Nanobody design against the bacterial ferric uptake regulation protein

The starting design is a 117-residue nanobody (VHH) with no reliably predicted way of sitting on its target, the bacterial ferric uptake regulation protein. All structures and binding outcomes here are computed, not measured.

Target sequence: MEKRHTIEFYKKLGLKITPQRLAILEYLENNRDHPSAEDIYNALKDRFPSMSFATVYNTLEVLMEKGLVKELGIDSSKKRFDPVVHTHHHFICKKCGRILDVERNFEITIPPELKDCDIVDFQVVFSGFCPNCKNK

Starting nanobody: QVQLVESGGGLVQAGGSLRLSCAASGITEVLPSMAWYRQDPGKQRALVARIGLLGATKYDDSVKGRFTISRDNAKNTVHLQMNSLKPEDTAVYYCNAVAAGSQREYWGQGTQVTVSS

Folding the sequences together gives this model.
Amino acid sequence: MEKRHTIEFYKKLGLKITPQRLAILEYLENNRDHPSAEDIYNALKDRFPSMSFATVYNTLEVLMEKGLVKELGIDSSKKRFDPVVHTHHHFICKKCGRILDVERNFEITIPPELKDCDIVDFQVVFSGFCPNCKNK
Amino acid sequence: QVQLVESGGGLVQAGGSLRLSCAASGITEVLPSMAWYRQDPGKQRALVARIGLLGATKYDDSVKGRFTISRDNAKNTVHLQMNSLKPEDTAVYYCNAVAAGSQREYWGQGTQVTVSS
Repeated sequence: MEKRHTIEFYKKLGLKITPQRLAILEYLENNRDHPSAEDIYNALKDRFPSMSFATVYNTLEVLMEKGLVKELGIDSSKKRFDPVVHTHHHFICKKCGRILDVERNFEITIPPELKDCDIVDFQVVFSGFCPNCKNK
Repeated sequence: QVQLVESGGGLVQAGGSLRLSCAASGITEVLPSMAWYRQDPGKQRALVARIGLLGATKYDDSVKGRFTISRDNAKNTVHLQMNSLKPEDTAVYYCNAVAAGSQREYWGQGTQVTVSS
């Protein structure tokens, strides 16, 4: 559902508002499965028959540039996207590619090599085999 | 320059209600995520509730049905309506927000909530 106040804030970000772009962001905000661009396209193509895969991918790039979505660089086979932009961490299954959120924070000592940097985020990624895959 | 300021905390008897409010000032960016955390003495901050730009919410299981998070995007404020309060809800509550462009996470100074028997 489009909300008038949300549309106004998208305009403040310099985003051209289209029904497709709003639907993509709404899908992401309501989906905790860390979808790929293909997953998003397949979920929305019946609602928007003229929408191309390229439109989905270009929209995701704009959303990332504006800080509304993060790309998870933890699945080597395809890009996955996360609407949760605060600091949090992940597990990825090396066999099936399932990504799980890890909500617990970790205390990390900033390395001396980075003392002059303005650190805004860090990510802990666990890799292994999920319960469905660990006995295979 | 960016500040999150909490208000609405205080002392309340068990079964009562409080409404926490948090206003973001000095912010020129969209806030895609706003949240309330709590901290018990000697423990890490824990998520109580989070709300996204389009209104998607997440609640800790212990507060579902009793607490409601809401936001006013025009005013950059977030609220936590706390109903049916219990002594175990006693904690310092912190406002949290993430800014879109800078991707920085901001925290308020905290507000004390005390629930007496």

Residues are numbered sequentially along each chain, not by an antibody scheme. Each trial is made on the best design so far, called the current lead, and compared with it.

Trial 1. Proline goes in place of the binder's Val98, a CDR3 residue with no dependable contacts yet. With this swap, the binder is predicted to bind worse. Its placement stays uncertain, so contacts cannot explain the drop. The starting design remains the lead.

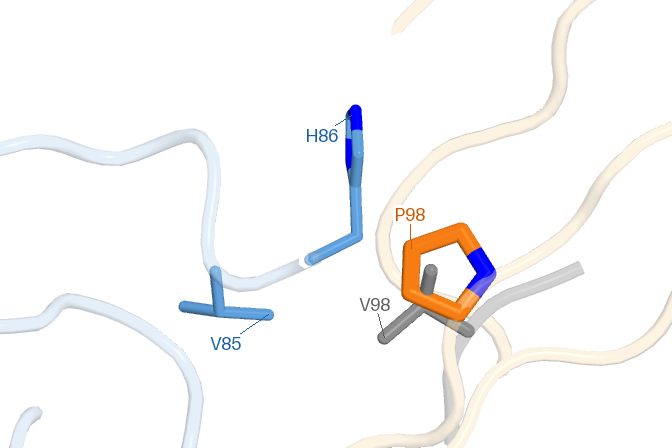
Proline in place of Val98 near target Val85 and His86, with the old side chain gray, the new one orange and target residues blue. In every panel, a dashed line is a polar contact in that particular model; the text follows the consensus of the predictions, so the two can differ.

Trial 2. The binder's CDR2 takes leucine in place of Arg50 and asparagine in place of Gly52, neither of which has a known partner. Once both are in the sequence, predicted affinity is lower. No trustworthy pose emerges, and the two effects cannot be separated. Both swaps are dropped.

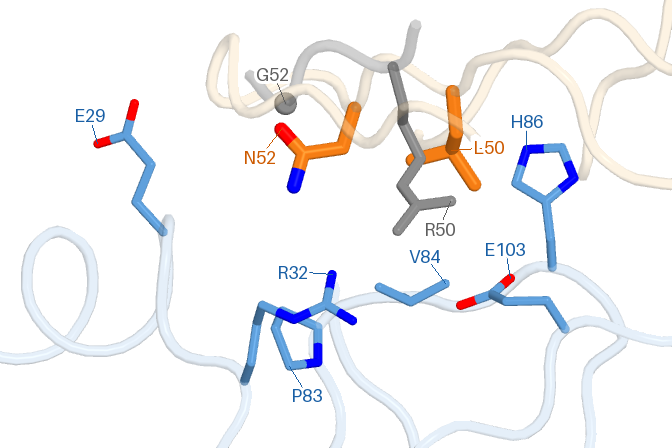
Leucine in place of Arg50 and asparagine in place of Gly52, with target Glu29, Arg32, Val84 and Glu103.

Trial 3. Glutamine goes in place of the binder's Leu54, in CDR2, whose contacts are likewise undefined. The result is modelled as a looser binder than the current lead and is set aside. A hydrophobic side chain has become polar, but without a settled interface the cause is open.

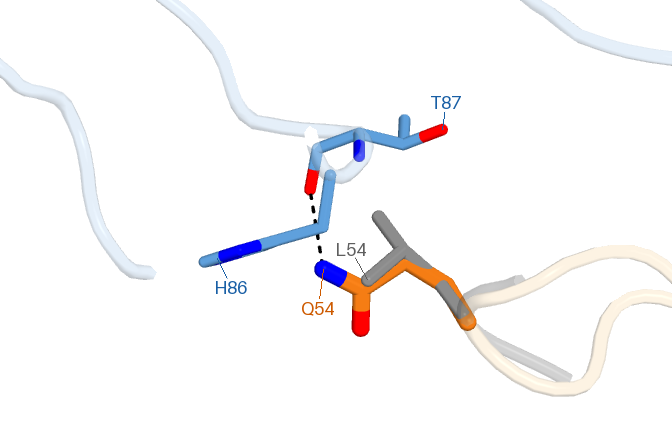
Glutamine in place of Leu54, with the old binder laid onto the new pose beside target His86 and Thr87.

Trial 4. The binder takes valine in place of Leu54 and, in CDR3, arginine in place of Gln103. Neither old residue has an established contact. I'd call the pair about neutral for predicted binding. The pose is still unresolved, and the lead is unchanged.

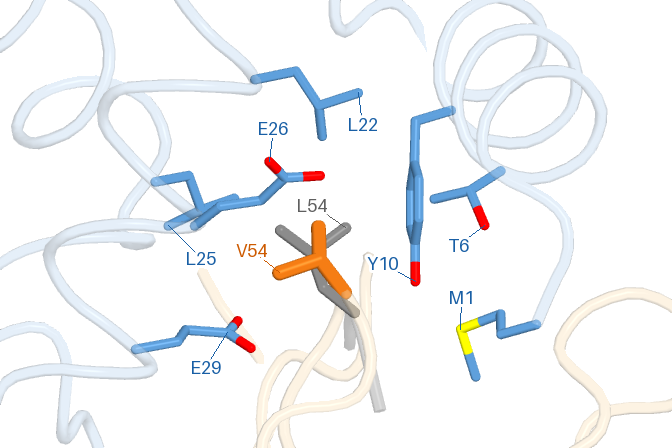
Valine in place of Leu54, with target Thr6, Tyr10, Leu25, Glu26 and Glu29.

Trial 5. Valine in place of Leu54 is now paired with glycine in place of Ala56, another CDR2 residue without a defined partner. This is probably a better binder, by prediction, and it becomes the current lead. A credible pose appears: binder Val54 rests against target Thr6, Tyr10, Leu25, Glu26 and Glu29, and both new residues make backbone hydrogen bonds to that glutamate. Valine seems suited to this partly hydrophobic helical surface, while glycine may let the loop turn tightly around Glu29. The valine brought no gain in trial 4, which points toward the glycine or the combination, but neither swap is tested alone.

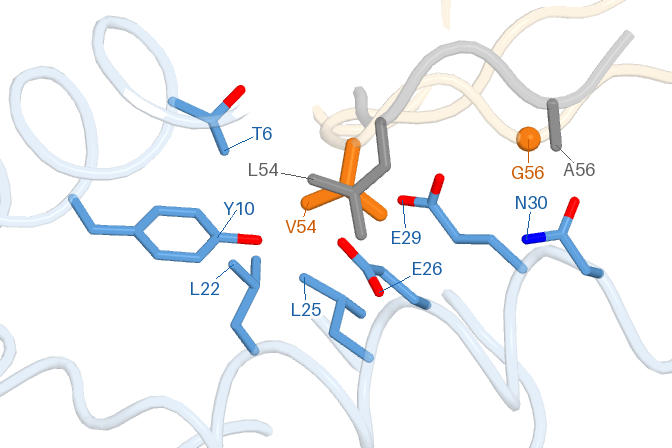
Valine in place of Leu54 and glycine in place of Ala56, with target Tyr10, Leu25, Glu26, Glu29 and Asn30.

Trial 6. Asparagine goes in place of the binder's Lys58, a CDR2 residue whose positive charge lies close to target Arg32. Predicted binding is enhanced, and the swap is carried forward. Asn58 lies against that arginine and hydrogen-bonds to the backbone of target Glu29, so the gain likely comes from trading repulsion for a neutral polar contact. Elsewhere, binder Gln103 takes over from Val98 against target Val85, and binder Glu105 replaces Tyr37 in hydrogen-bonding to target His86.

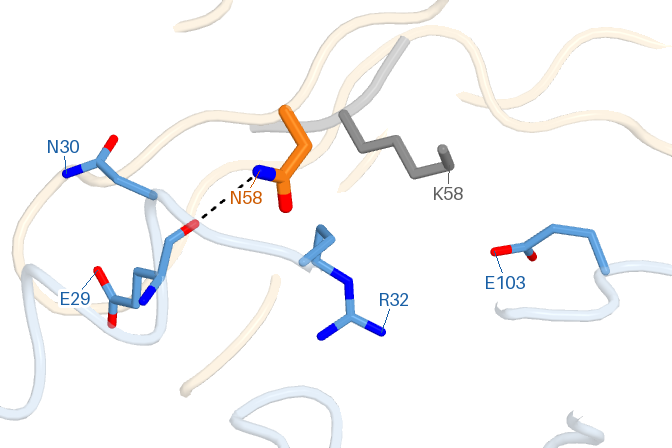
Asparagine in place of Lys58, with target Glu29, Asn30, Arg32 and Glu103.

Trial 7. The binder's CDR2 takes arginine in place of Leu53 and tyrosine in place of Thr57. The leucine nestles against target Phe9, Tyr10 and Leu68 and makes a backbone hydrogen bond to Glu29; the threonine makes one to target Asn30. If both swaps are made, the binder is expected to bind far worse. The pose is no longer reliable. A charge in that hydrophobic patch is a plausible cause, though the bulky tyrosine may contribute. Neither is kept.

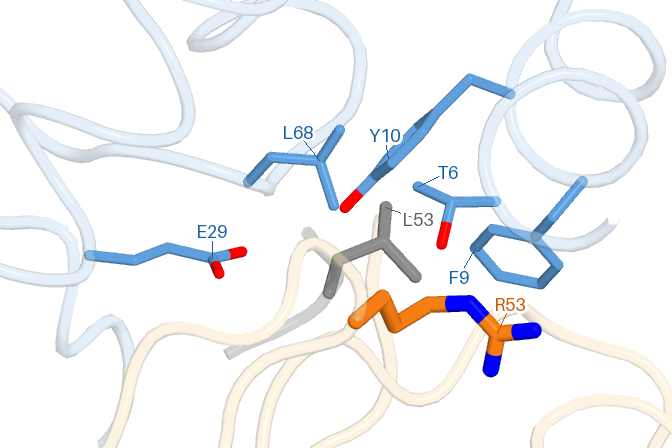
Arginine in place of Leu53, with target Phe9, Tyr10, Glu29 and Leu68.

Trial 8. Serine goes in place of the binder's Pro32, which leans on target Leu68 from CDR1, and proline in place of Thr57, the backbone partner of target Asn30. With these in the sequence, computed affinity is much lower, and the lead stands. The model loses its defined placement. Proline lacks a backbone NH and restricts the chain, which could upset CDR2, but the serine's share is unknown.

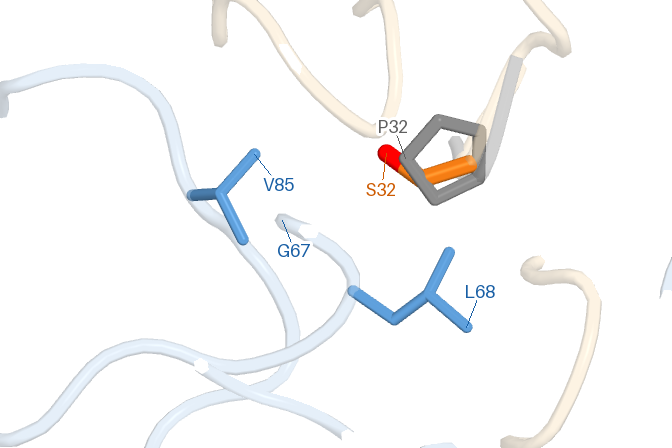
Serine in place of Pro32, with the variant laid onto the earlier design's pose beside target Gly67, Leu68 and Val85.

Trial 9. The swap under evaluation is valine in place of the binder's Gly56, whose backbone hydrogen-bonds to target Glu29. It gives a far looser predicted binder than the current lead and is discarded. No dependable pose survives. The designs with alanine here also lacked one, suggesting that the turn needs glycine's backbone freedom or has no room for a side chain.

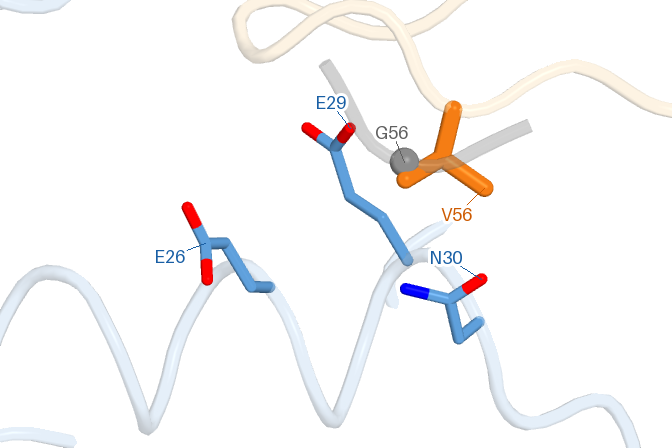
Valine in place of Gly56, with target Glu26, Glu29 and Asn30.

Trial 10. Asparagine in place of the binder's Gly52, which only grazes target Glu29, is tried alone. I'd call it a heavy loser for predicted binding, and glycine stays. The placement becomes uncertain again. With so little direct contact to lose, the likely cause is crowding or distortion of CDR2.

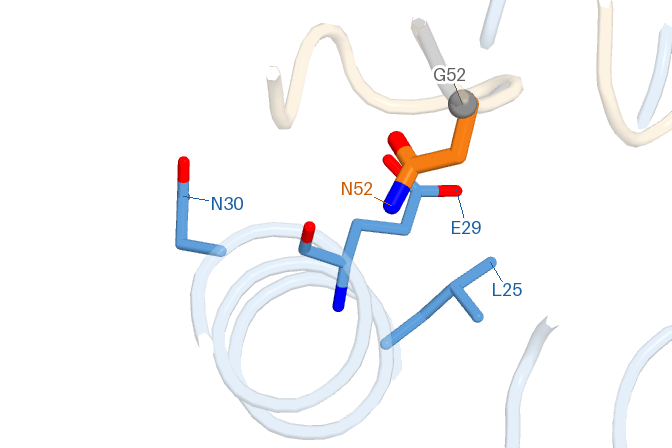
Asparagine in place of Gly52, with the variant laid onto the earlier design's pose beside target Leu25, Glu29 and Asn30.

Trial 11. Valine goes in place of the binder's Ala100, a CDR3 residue that brushes target Lys66, Gly67 and Leu68. The prediction marks this as probably a neutral change. The valine sits against target Leu13 and Gly67, but extra contact at this spot apparently adds little. The lead keeps alanine.

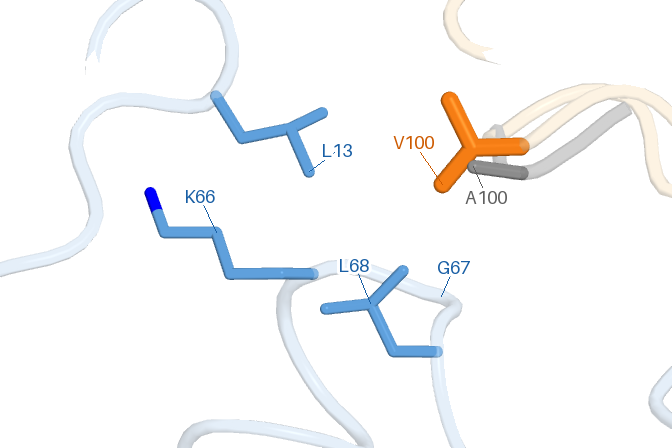
Valine in place of Ala100, with target Leu13, Lys66, Gly67 and Leu68.

Trial 12. The binder takes phenylalanine in place of Leu53, which contacts target Phe9, Tyr10 and Leu68, and alanine in place of Gly55. Both old residues make backbone hydrogen bonds to target Glu29. Predicted binding is greatly diminished, and the pair is dropped. The pose shifts: Phe53 keeps target Phe9 and Tyr10 but loses Leu68, Ala55 moves to target Asn30 and Pro83, and neither bonds to Glu29. Binder Asn58 also loses its partners. New contacts with target Val85, His86 and Asn105 do not appear to compensate. Either swap, or both, could be displacing the loop.

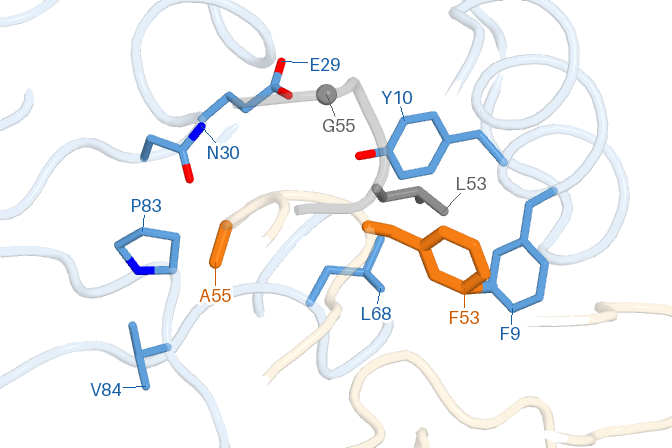
Phenylalanine in place of Leu53 and alanine in place of Gly55, with target Phe9, Tyr10, Glu29, Asn30, Leu68 and Pro83.

Trial 13. Histidine goes in place of the binder's Gly55, a backbone partner of target Glu29. With this swap, the binder is predicted to bind worse, so glycine is retained. His55 keeps the bond and reaches target Glu2, while binder Ser33 and Arg50 pick up target His86. However, binder Asn58 loses its bond to target Glu29, Val54 leaves target Thr6, and Gln103 leaves target Val85. A side chain here seems to nudge its neighbours out of position.

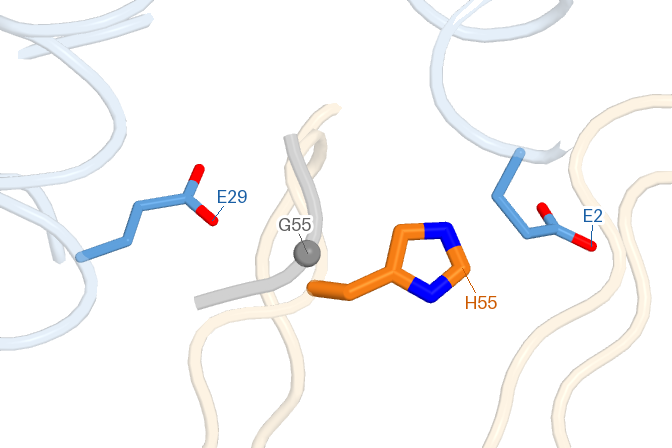
Histidine in place of Gly55, with target Glu2 and Glu29.

Trial 14. Alanine goes in place of the binder's Pro32, which rests on target Leu68. Once it is in the sequence, predicted affinity is higher, and this design becomes the current lead. Ala32 only skims target Gly67, Leu68 and Val85, but binder Ala100 now settles onto Leu68. The smaller, less rigid residue may be letting CDR3 fit more closely.

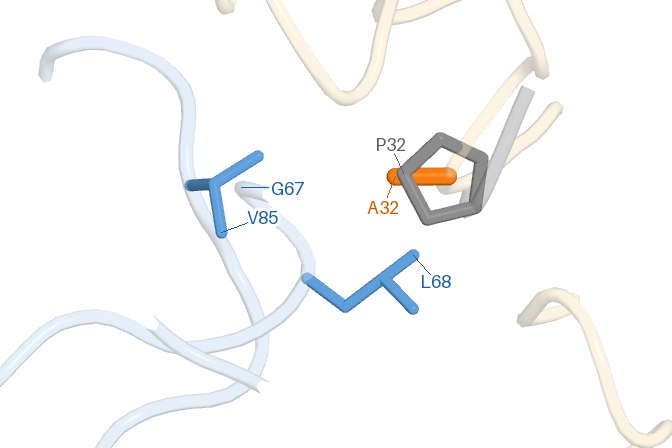
Alanine in place of Pro32, with target Gly67, Leu68 and Val85.

Trial 15. The binder takes tyrosine in place of Ala32, which lightly touches target Gly67, Leu68 and Val85, and arginine in place of Gly55, with its backbone bond to target Glu29. The result is modelled as a far looser binder than the current lead and is not kept. Tyr32 lies against target Leu68 and hydrogen-bonds to its backbone. Arg55 keeps the Glu29 bond and forms a salt bridge with target Glu2. These contacts look favorable, yet binder Leu53 loses target Leu68. That loss may matter more, although the contacts do not fully explain the drop and neither swap is isolated.

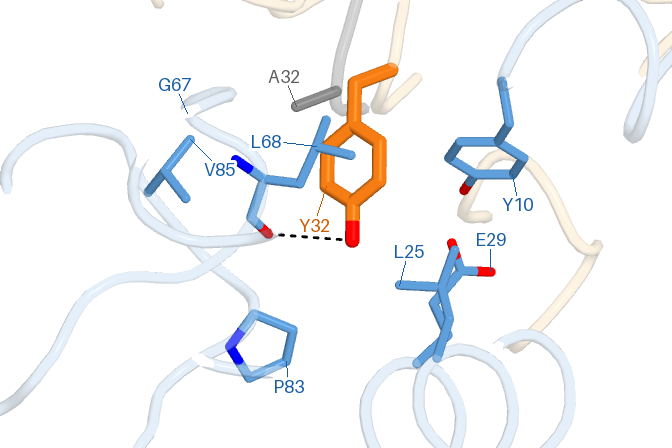
Tyrosine in place of Ala32, with target Tyr10, Gly67, Leu68 and Val85.

The best design overall comes from trial 14 and carries Ala32, Val54, Gly56 and Asn58. It is predicted to bind far better than the start, with a confidently modelled interface.

Final nanobody: QVQLVESGGGLVQAGGSLRLSCAASGITEVLASMAWYRQDPGKQRALVARIGLVGGTNYDDSVKGRFTISRDNAKNTVHLQMNSLKPEDTAVYYCNAVAAGSQREYWGQGTQVTVSS

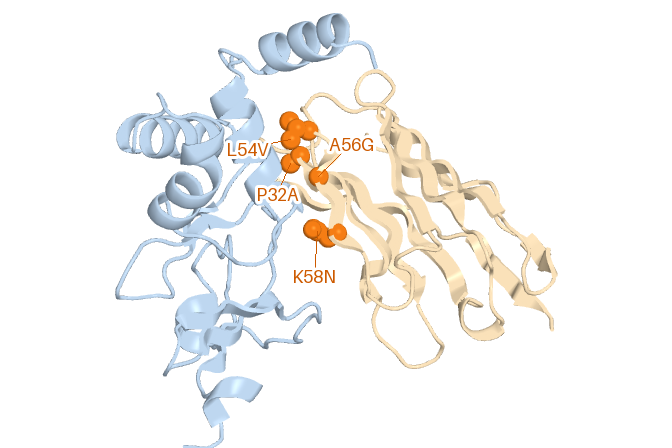
The whole final complex, with the target pale blue, the binder pale orange and the side chains that differ from the start as orange spheres.

For this target, the predictions favor a CDR2 that combines hydrophobic packing with backbone hydrogen bonds. Binder Leu53 covers target Phe9, Tyr10 and Leu68, and Val54 covers target Tyr10, Leu25, Glu26 and Glu29, so both positions appear to suit aliphatic side chains. Binder residues 53 to 56 make backbone bonds to target Glu29, and Thr57 makes one to target Asn30. Glycine is favored at binder positions 52, 55 and 56, a neutral polar residue at 58, and alanine over proline at 32.

Around this core, binder Val30 and Asn73 meet target Phe9, binder Arg50 pairs with target Glu103 despite lying near target Arg32, and binder Gln44 bonds to target Asn105. CDR3 rests on target Leu68, Val85 and His86, with alanine and valine about equal at binder position 100.

The predictions argue against replacing the CDR2 glycines or putting a positive charge at binder position 58. Larger residues at binder positions 32 and 53 and replacements of Thr57 also fare badly, though only in paired swaps. A new contact, even a salt bridge, is not expected to help if it comes with a weaker CDR2 hold on target Glu29 or the hydrophobic patch beside it.